This handout follows a nanobody, a single-domain antibody fragment, as it is changed step by step against one target: the enzyme 2-amino-4-hydroxy-6-hydroxymethyldihydropteridine pyrophosphokinase from Helicobacter, which works in the folate pathway. Every structure and outcome below is a model's prediction, and no experiment has checked any of them.

Target sequence: MRALYFSYFFPYQRSIDSKLPYTITLGIGGNVGDCKRCFMHLWRWFMRNKNFSILSTSPIYQNPPFGYKNQNDFYNATITLATRLGVCEIFGLVFYLERRFGRPKKRAFKNAPRKLDLDIIFFNDLILKRPYLKIPHSKWHQRESVLVPLFLEYLTQKRWK

Starting binder: QVQLQESGGGLVQAGSSLRLACAATGSTSSINAMGWYRQAPGKQRGMVAIIILDAYTDYADSVKGRFTISRDNAKNTVYLQMNSLKPEDTATYYCHALSLSYAHGRLTITDYWGQGTQVTVSS

Predicted structure:
Amino acid sequence: MRALYFSYFFPYQRSIDSKLPYTITLGIGGNVGDCKRCFMHLWRWFMRNKNFSILSTSPIYQNPPFGYKNQNDFYNATITLATRLGVCEIFGLVFYLERRFGRPKKRAFKNAPRKLDLDIIFFNDLILKRPYLKIPHSKWHQRESVLVPLFLEYLTQKRWK
Amino acid sequence: QVQLQESGGGLVQAGSSLRLACAATGSTSSINAMGWYRQAPGKQRGMVAIIILDAYTDYADSVKGRFTISRDNAKNTVYLQMNSLKPEDTATYYCHALSLSYAHGRLTITDYWGQGTQVTVSS
């Protein structure tokens, strides 16, 4: 099923530019438990962290699972941040946030969140190609779970009629 | 460097169907969304339908349930199936394409427009 969800924090747009030196865009996703609540907790974590300024977020996009496996629909969004942290620090932070807001894999209830996925989509104008990290995200043009939220983040900022 | 070519317009009676097609040529690998706009005389150009990739679709309220947008993945061609046409649907229909690019730390959208095709619905 494909649907959009509009909440207080998704979408969001800051009205004043940040003075922090780097702009990054993260893809966020999940397909178990209360993903919308998980995304709101993540949003609040960034809001309270002085190393970041939230510039914008997309609406939440419900979409079918990628591939042929029988699983729940995914919920995806994008969050664009200003930061003073470098790419290596952001890479480590992504793993930390996935653990902090994700559920333990080995003992999940049926309805508990099983996984929060965070992906670095863009980091300024950096091009990085390592086996464990590609920036820009290698599939950002191709996956609806990335591209649809990106379009909606941008189009929500621009009135298009 | 994208060029859009519409086809399928014409004169039909109310209640009839038409299918518009729009083929994109040139630097088409970066086209992320396609859609249709229309403009009747004395009115502003308005969105009719949009499709992002071949997945998310949205429509103007006035055409929901009557019009269907689809996209051919193998060709950068978008279609608008228009059923139950009304005189109010009379307009010039324009194909629209959007390309997202990321450069210099910025996400930008580039718009492309076709020359338009006339749809006239007589009562």

Residues are numbered straight along each chain, so antibody numbering schemes don't apply. All three binder loops (CDR1, CDR2 and CDR3) touch the target. In CDR1, Asn32 and Ala33 rest on target Phe151, and Asn32 also meets target Leu147. In CDR2, Ile50 lies on target Trp160, Ile52 on Val148 and Phe151, Leu53 on Glu144 and Leu147, Ala55 on Arg2 and Glu144, and Tyr56 on Leu4, Tyr61 and Val148. In CDR3, Leu98, Leu100, Leu107 and Ile109 cover a greasy patch that includes target Trp140, Phe151, Tyr154 and Leu155, while Tyr102 packs against Phe122, Asn124 and Trp140 and hydrogen-bonds to the backbone of Asn124. Each step swaps two residues in the incumbent, the best design so far.

## Step 1: A33V and L53H

Q: I'm working through a panel of designs and would value your view: do A33V in CDR1 and L53H in CDR2, made together, help the binder stick to the target?

A: No, binding is predicted to get worse, so the starting design remains the incumbent. Val33 still packs on target Phe151, as Ala33 did. His53 keeps Leu147 but loses Leu53's contact with Glu144, and Asn32 lets go of Phe151. A likely factor is that His is more polar than Leu and suits greasy Leu147 less well, though the pair was not separated.

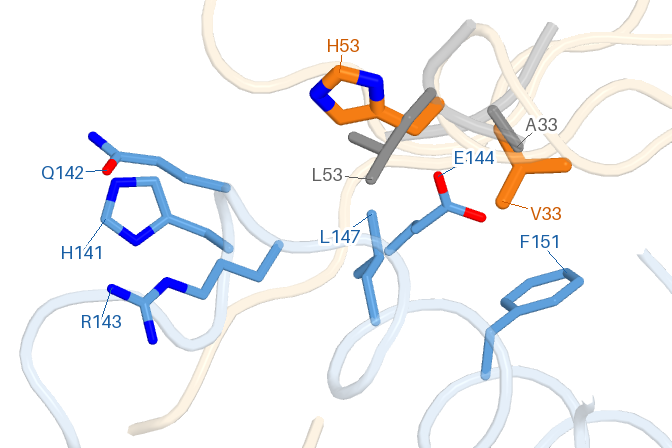
Close-up of A33V and L53H, with the old side chains in gray, the new ones in orange and target residues including Glu144, Leu147 and Phe151 in blue. These views use one predicted model apiece and draw its polar contacts as dashes; some don't hold up in repeat predictions, and the text doesn't count them.

## Step 2: N32R and L107V

Q: Does the variant with N32R in CDR1 and L107V in CDR3 bind the target less well than the incumbent?

A: No, it is predicted to bind better, and it becomes the incumbent. Arg32 keeps Asn32's packing on target Leu147 and Phe151, and its side chain adds a hydrogen bond to the backbone of His141. Val107 keeps Phe122 and Trp140 but trades Tyr154 for Ile127. The whole pose shifts: Leu98 gains Tyr154 and Leu155, while Tyr102 loses Phe122 and its hydrogen bond to Asn124. Arg's longer, polar side chain may help by reaching His141, but the gain can't be assigned to either swap.

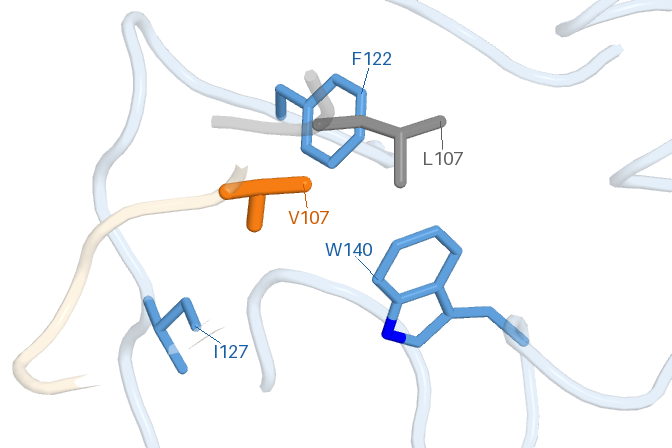
Close-up of L107V near target Phe122, Ile127 and Trp140, with the old binder laid onto the new pose.

## Step 3: L98R and G105R

Q: Are L98R and G105R, both in CDR3, likely to make the binder stickier toward the target?

A: Yes, likely stickier by prediction, and both swaps are carried forward. Arg98 still packs on target Phe151 and Leu155, giving up Tyr154. Gly105 made only passing contact; Arg105 packs on Asn124, its side chain hydrogen-bonds to the backbone of Pro21, and its own backbone hydrogen-bonds to Asp125. The pose shifts again, and Arg106 loses a salt bridge with Asp125. Arg105 probably contributes, since Gly has no side chain to offer, but Arg98 came with it.

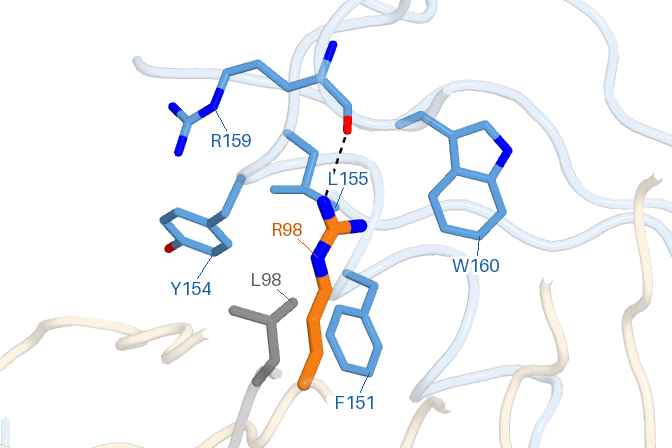
Close-up of L98R beside target Phe151, Tyr154, Leu155, Arg159 and Trp160.

## Step 4: D58E and Y102Q

Q: Could D58E in CDR2 plus Y102Q in CDR3 give the binder a tighter hold on the target?

A: No, the predicted hold is far looser, and the incumbent stays. In the incumbent, Asp58 only grazes target Trp160 and Lys161, whereas Tyr102 packs on Phe122 and Trp140 and hydrogen-bonds to the backbone of Asn124. With both swaps, the model no longer settles on a reliable placement, so no new contacts can be read. Gln lacks Tyr's aromatic ring, which may matter beside Phe122 and Trp140.

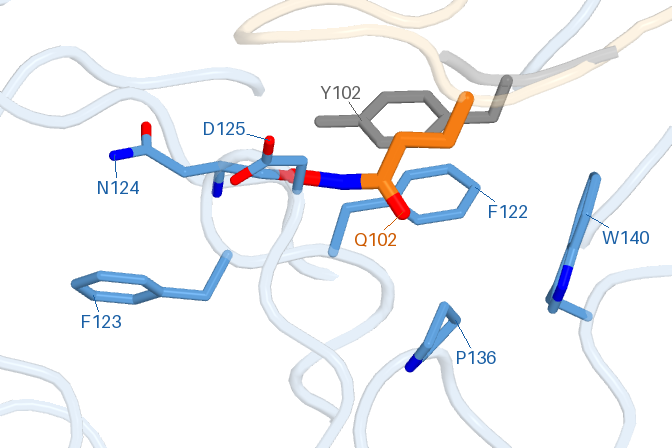
Close-up of Y102Q near target Phe122, Asn124 and Trp140.

## Step 5: Y56T and S101N

Q: How would Y56T in CDR2 and S101N in CDR3 change the interaction with the target?

A: They would weaken it greatly, according to the prediction, and neither is kept. Tyr56 packs on target Leu4, Tyr61, Val148 and Trp160; Ser101 merely brushes Trp140. The variant yields no dependable pose. Thr is much smaller than Tyr and has no ring, so lost packing at 56 is a reasonable suspicion, not a proven cause.

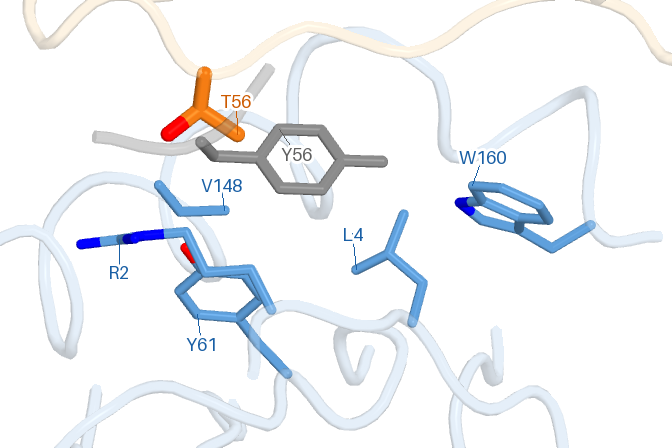
Close-up of Y56T near target Leu4, Tyr61, Val148 and Trp160.

## Step 6: L53N and A55D

Q: Next on the panel, do L53N and A55D, both in CDR2, improve binding to the target?

A: No, they make predicted binding far worse, and the incumbent is unchanged. Asn53 is left with only glancing contacts where Leu53 packed on target Glu144 and Leu147. Asp55 gains a salt bridge with Arg2 but also sits close to Glu144, which carries the same negative charge. Elsewhere, Arg32 loses His141. The likely problem is a mix of lost greasy packing and charge repulsion, and the two swaps can't be told apart.

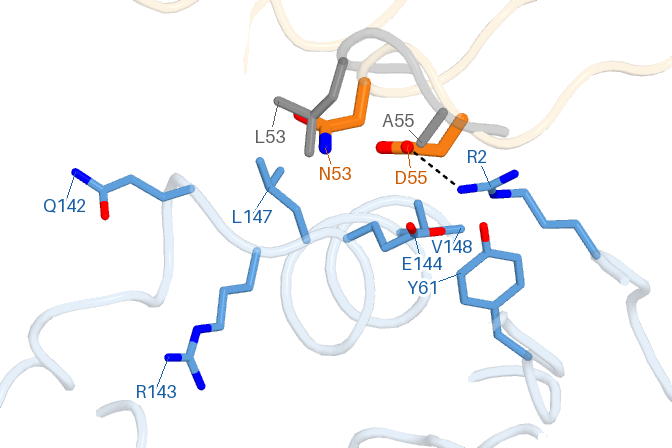
Close-up of L53N and A55D near target Arg2, Glu144 and Leu147.

## Step 7: R32N and A55Y

Q: Does the variant with R32N in CDR1 and A55Y in CDR2 bind less well than the incumbent?

A: Yes, far less well by prediction, so it is set aside. Asn32 keeps target Leu147 and Phe151 but loses everything Arg32 had at His141, including its hydrogen bonds. Tyr55 touches the same residues as Ala55, Arg2 and Glu144. The loss at His141 may contribute, but it seems small for so large a drop; Tyr's extra bulk at 55 is another possibility.

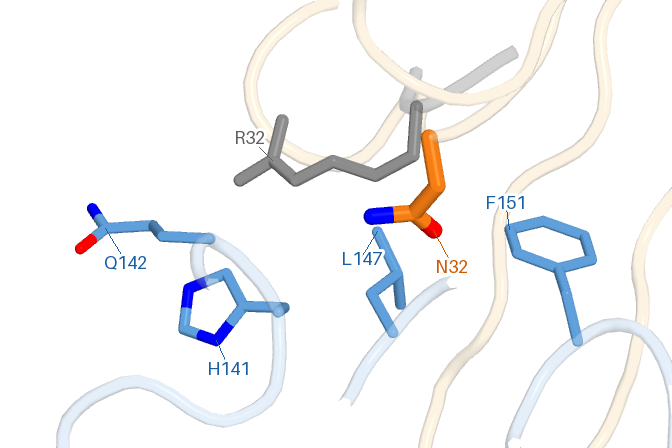
Close-up of R32N near target His141, Leu147 and Phe151.

## Step 8: D58E and I109V

Q: Are D58E in CDR2 and I109V in CDR3 likely to make the binder stickier?

A: No, stickiness is predicted to stay about the same, and the incumbent holds its place. Glu58 finds no lasting contact, much as Asp58 had only light ones. Val109 packs on target Tyr154, where Ile109 packed on Phe151 and Leu155. Both swaps are conservative in charge and greasiness, which fits the small effect. D58E was also in Step 4, so its harmless showing here shifts suspicion for that drop toward Y102Q.

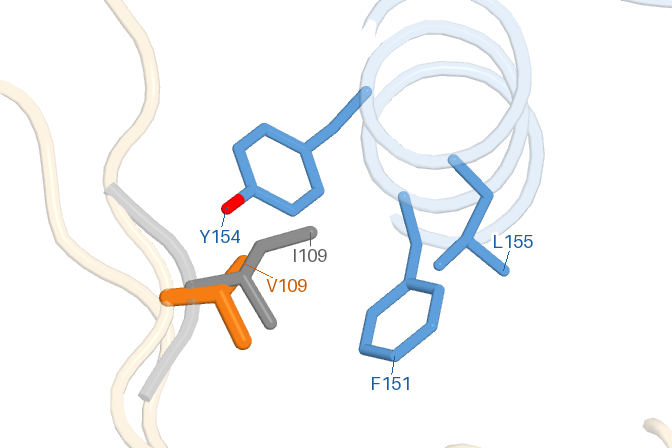
Close-up of I109V near target Phe151, Tyr154 and Leu155.

## Step 9: I50M and Y56M

Q: Could I50M and Y56M, both in CDR2, give the binder a tighter hold?

A: No, a far looser one is predicted, and the incumbent carries on. Ile50 packs on target Trp160, and Tyr56 on Leu4, Tyr61, Val148 and Trp160. With two Met residues the model finds no trustworthy pose. Met is greasy but not aromatic, so losing Tyr56's ring may hurt, though I50M could share the blame.

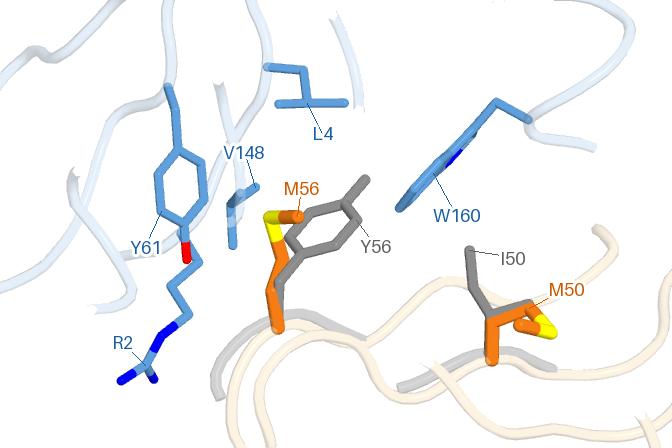
Close-up of I50M and Y56M near target Leu4, Tyr61, Val148 and Trp160, with the variant laid onto the earlier design's pose.

## Step 10: Y56F and R105L

Q: How would Y56F in CDR2 and R105L in CDR3 change the interaction?

A: They would weaken it severely, the model expects, and both are dropped. Phe56 keeps target Leu4, Tyr61 and Val148 but loses Trp160. Leu105 gives up Pro21, Asn124 and Asp125 and packs on Lys129 instead. The pose shifts, and Tyr102 comes away from Phe122. Leu's side chain can't form the hydrogen bond Arg105 made, a plausible part of the loss.

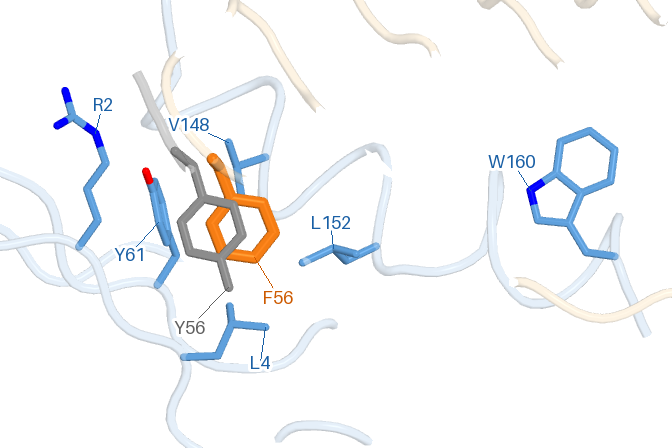
Close-up of Y56F near target Leu4, Tyr61, Val148 and Trp160.

## Step 11: R32N and R105G

Q: Here is another from the panel: do R32N in CDR1 and R105G in CDR3 improve binding?

A: No, predicted binding gets worse, and the incumbent stays. Asn32 again keeps target Leu147 and Phe151 and loses His141. Gly105 retains the backbone hydrogen bond to Asp125 but loses Pro21 and Asn124. Two polar side chains that held the target are gone, which probably explains the drop, in unknown shares.

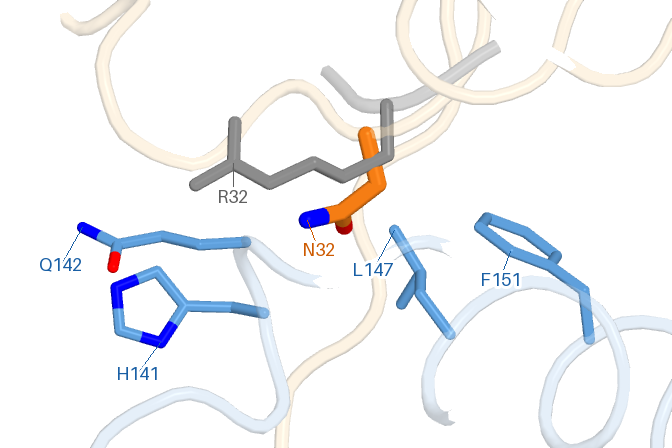
Close-up of R32N near target His141, Gln142, Leu147 and Phe151.

## Step 12: I52Q and Y56W

Q: Does the variant with I52Q and Y56W, both in CDR2, bind less well than the incumbent?

A: Yes, far less well, as modelled, and the incumbent survives. Ile52 packs on target Val148 and Phe151, next to Tyr56's patch. The variant has no reliable pose. Polar Gln is a poor match for that greasy pair, while Trp keeps an aromatic ring but is bulkier than Tyr; either could be responsible.

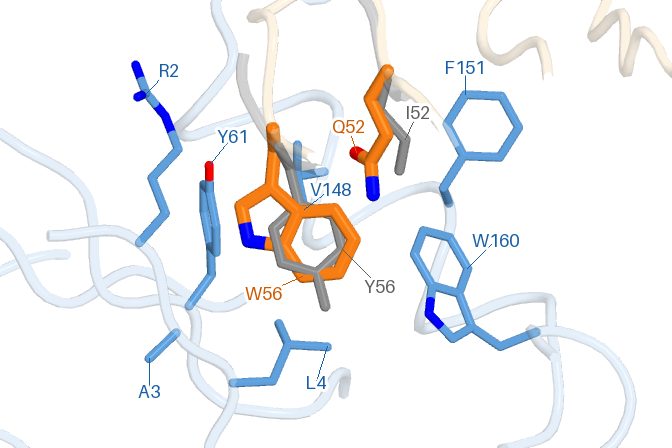
Close-up of I52Q and Y56W near target Leu4, Tyr61, Val148, Phe151 and Trp160, with the variant laid onto the earlier design's pose.

## Step 13: R105L and V107Y

Q: Are R105L and V107Y, both in CDR3, likely to make the binder stickier?

A: No, likely far less sticky by prediction, and neither is adopted. Leu105 only skims target Ile127, losing Pro21, Asn124 and Asp125. Tyr107 leaves Leu150 and Tyr154 for Ile127, Pro136 and Trp140. The pose shifts; Arg106 gains a salt bridge with Asp125, but Leu100 loses Leu147 and Phe151. Tyr's larger size may force some of this movement, alongside the loss of Arg105.

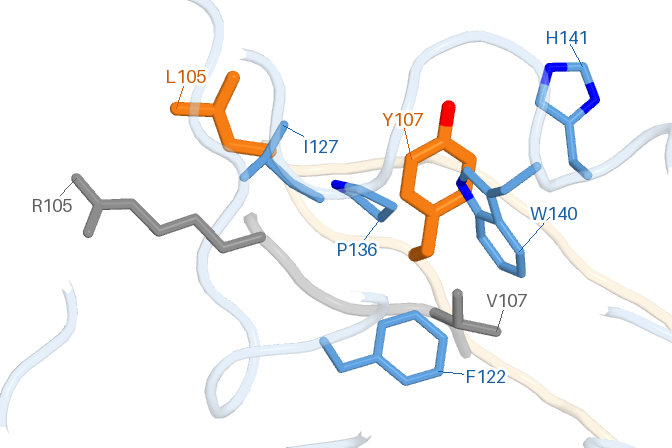
Close-up of R105L and V107Y near target Ile127, Pro136 and Trp140, with the old binder laid onto the new pose.

## Step 14: R32S and D58E

Q: Could R32S in CDR1 with D58E in CDR2 give the binder a tighter hold?

A: Yes, a tighter hold is predicted, and this design is the new incumbent. Ser32 keeps target Leu147 and Phe151 but gives up His141. Glu58 now forms a salt bridge with Arg159 and both packs on and hydrogen-bonds to Trp160, where Asp58 had only slight contact. The new pairing of opposite charges probably helps, though Glu58 found no such contact in Step 8 and R32S was not tested alone.

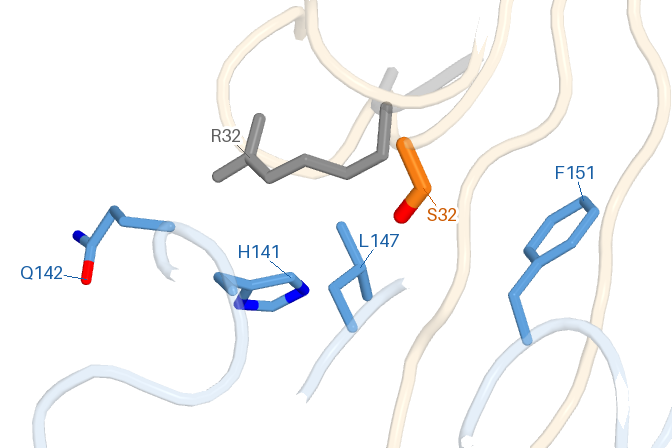
Close-up of R32S near target His141, Leu147 and Phe151.

## Step 15: A55V and A103G

Q: How would A55V in CDR2 and A103G in CDR3 change the interaction?

A: They would weaken it greatly, the prediction says, so the incumbent remains. Val55 still packs on target Arg2 and Glu144. Gly103 loses a faint contact with Asp125, and His104 loses its backbone hydrogen bond there. Tyr102 even gains hydrogen bonds to the backbones of Phe123 and Leu126. These contacts don't explain so large a drop.

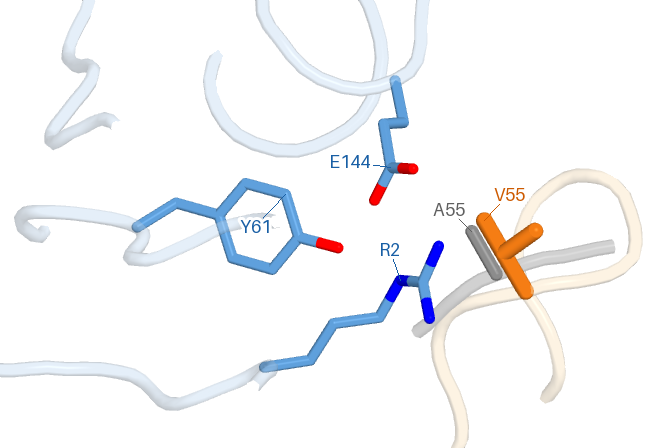
Close-up of A55V near target Arg2, Tyr61 and Glu144.

## Step 16: S32Y and R105G

Q: One more design to judge: do S32Y in CDR1 and R105G in CDR3 make the binder stick better?

A: No, predicted binding is far worse, and the incumbent is kept. Ser32 packs on target Leu147 and Phe151, and Arg105 holds Pro21, Asn124 and Asp125. The variant gives no dependable pose. Tyr is far bulkier than Ser, and Gly removes Arg105's side chain; either may matter.

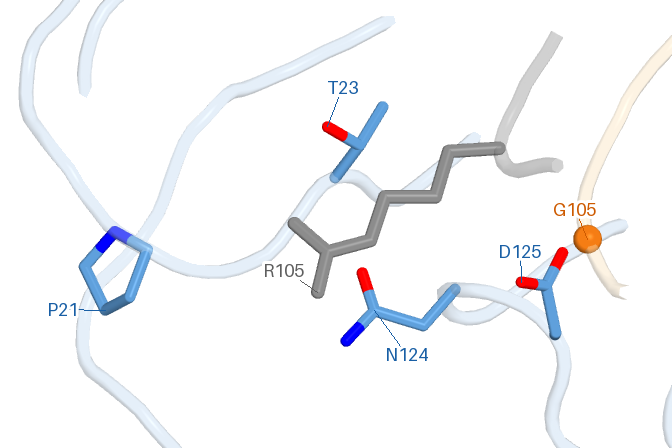
Close-up of R105G near target Pro21, Asn124 and Asp125, with the variant laid onto the earlier design's pose.

## Where the design ends up

The overall best is the design from Step 14, predicted to bind far better than the start. It differs by N32S, D58E, L98R, G105R and L107V.

Final binder: QVQLQESGGGLVQAGSSLRLACAATGSTSSISAMGWYRQAPGKQRGMVAIIILDAYTEYADSVKGRFTISRDNAKNTVYLQMNSLKPEDTATYYCHARSLSYAHRRVTITDYWGQGTQVTVSS

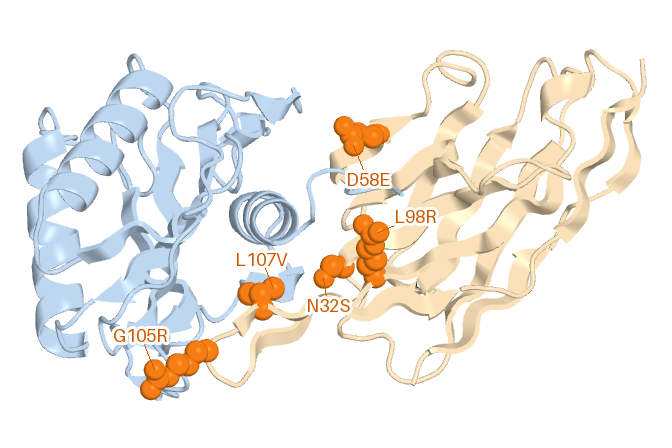
The whole final complex, with the target in pale blue, the binder in pale orange and the side chains that differ from the start as orange spheres.

## What this target wants from a binder

The predictions favor a greasy, aromatic core with polar contacts around it. Tyr56 looks most demanding: Thr, Met, Phe and Trp all came with far worse predictions, though always beside another swap. Tyr102 also seems worth keeping for its ring and its hydrogen bond to target Asn124. Leu53, Ile50 and Ile52 are best left greasy, since polar swaps at 53 and 52, and Met at 50, appeared only in losing pairs.

At 105, Arg is favored for reaching target Pro21 and Asn124; Leu and Gly both accompanied losses. At 98, Arg is compatible with a good interface, and in the final model it hydrogen-bonds to the backbone of target Arg159. Glu58 is promising opposite Arg159, but its benefit is not isolated. Position 107 accepts a modest greasy Val, while Tyr there came with a loss.

Position 32 depends on context: Arg and Ser each appear in improved designs, Asn replaced Arg only in losing pairs, and bulky Tyr looks risky. Ala55 is safest small and neutral, as Asp, Tyr and Val all came with large drops, although their partners may share the blame. Above all, avoid trading away the ring at 56 or putting negative charge near target Glu144.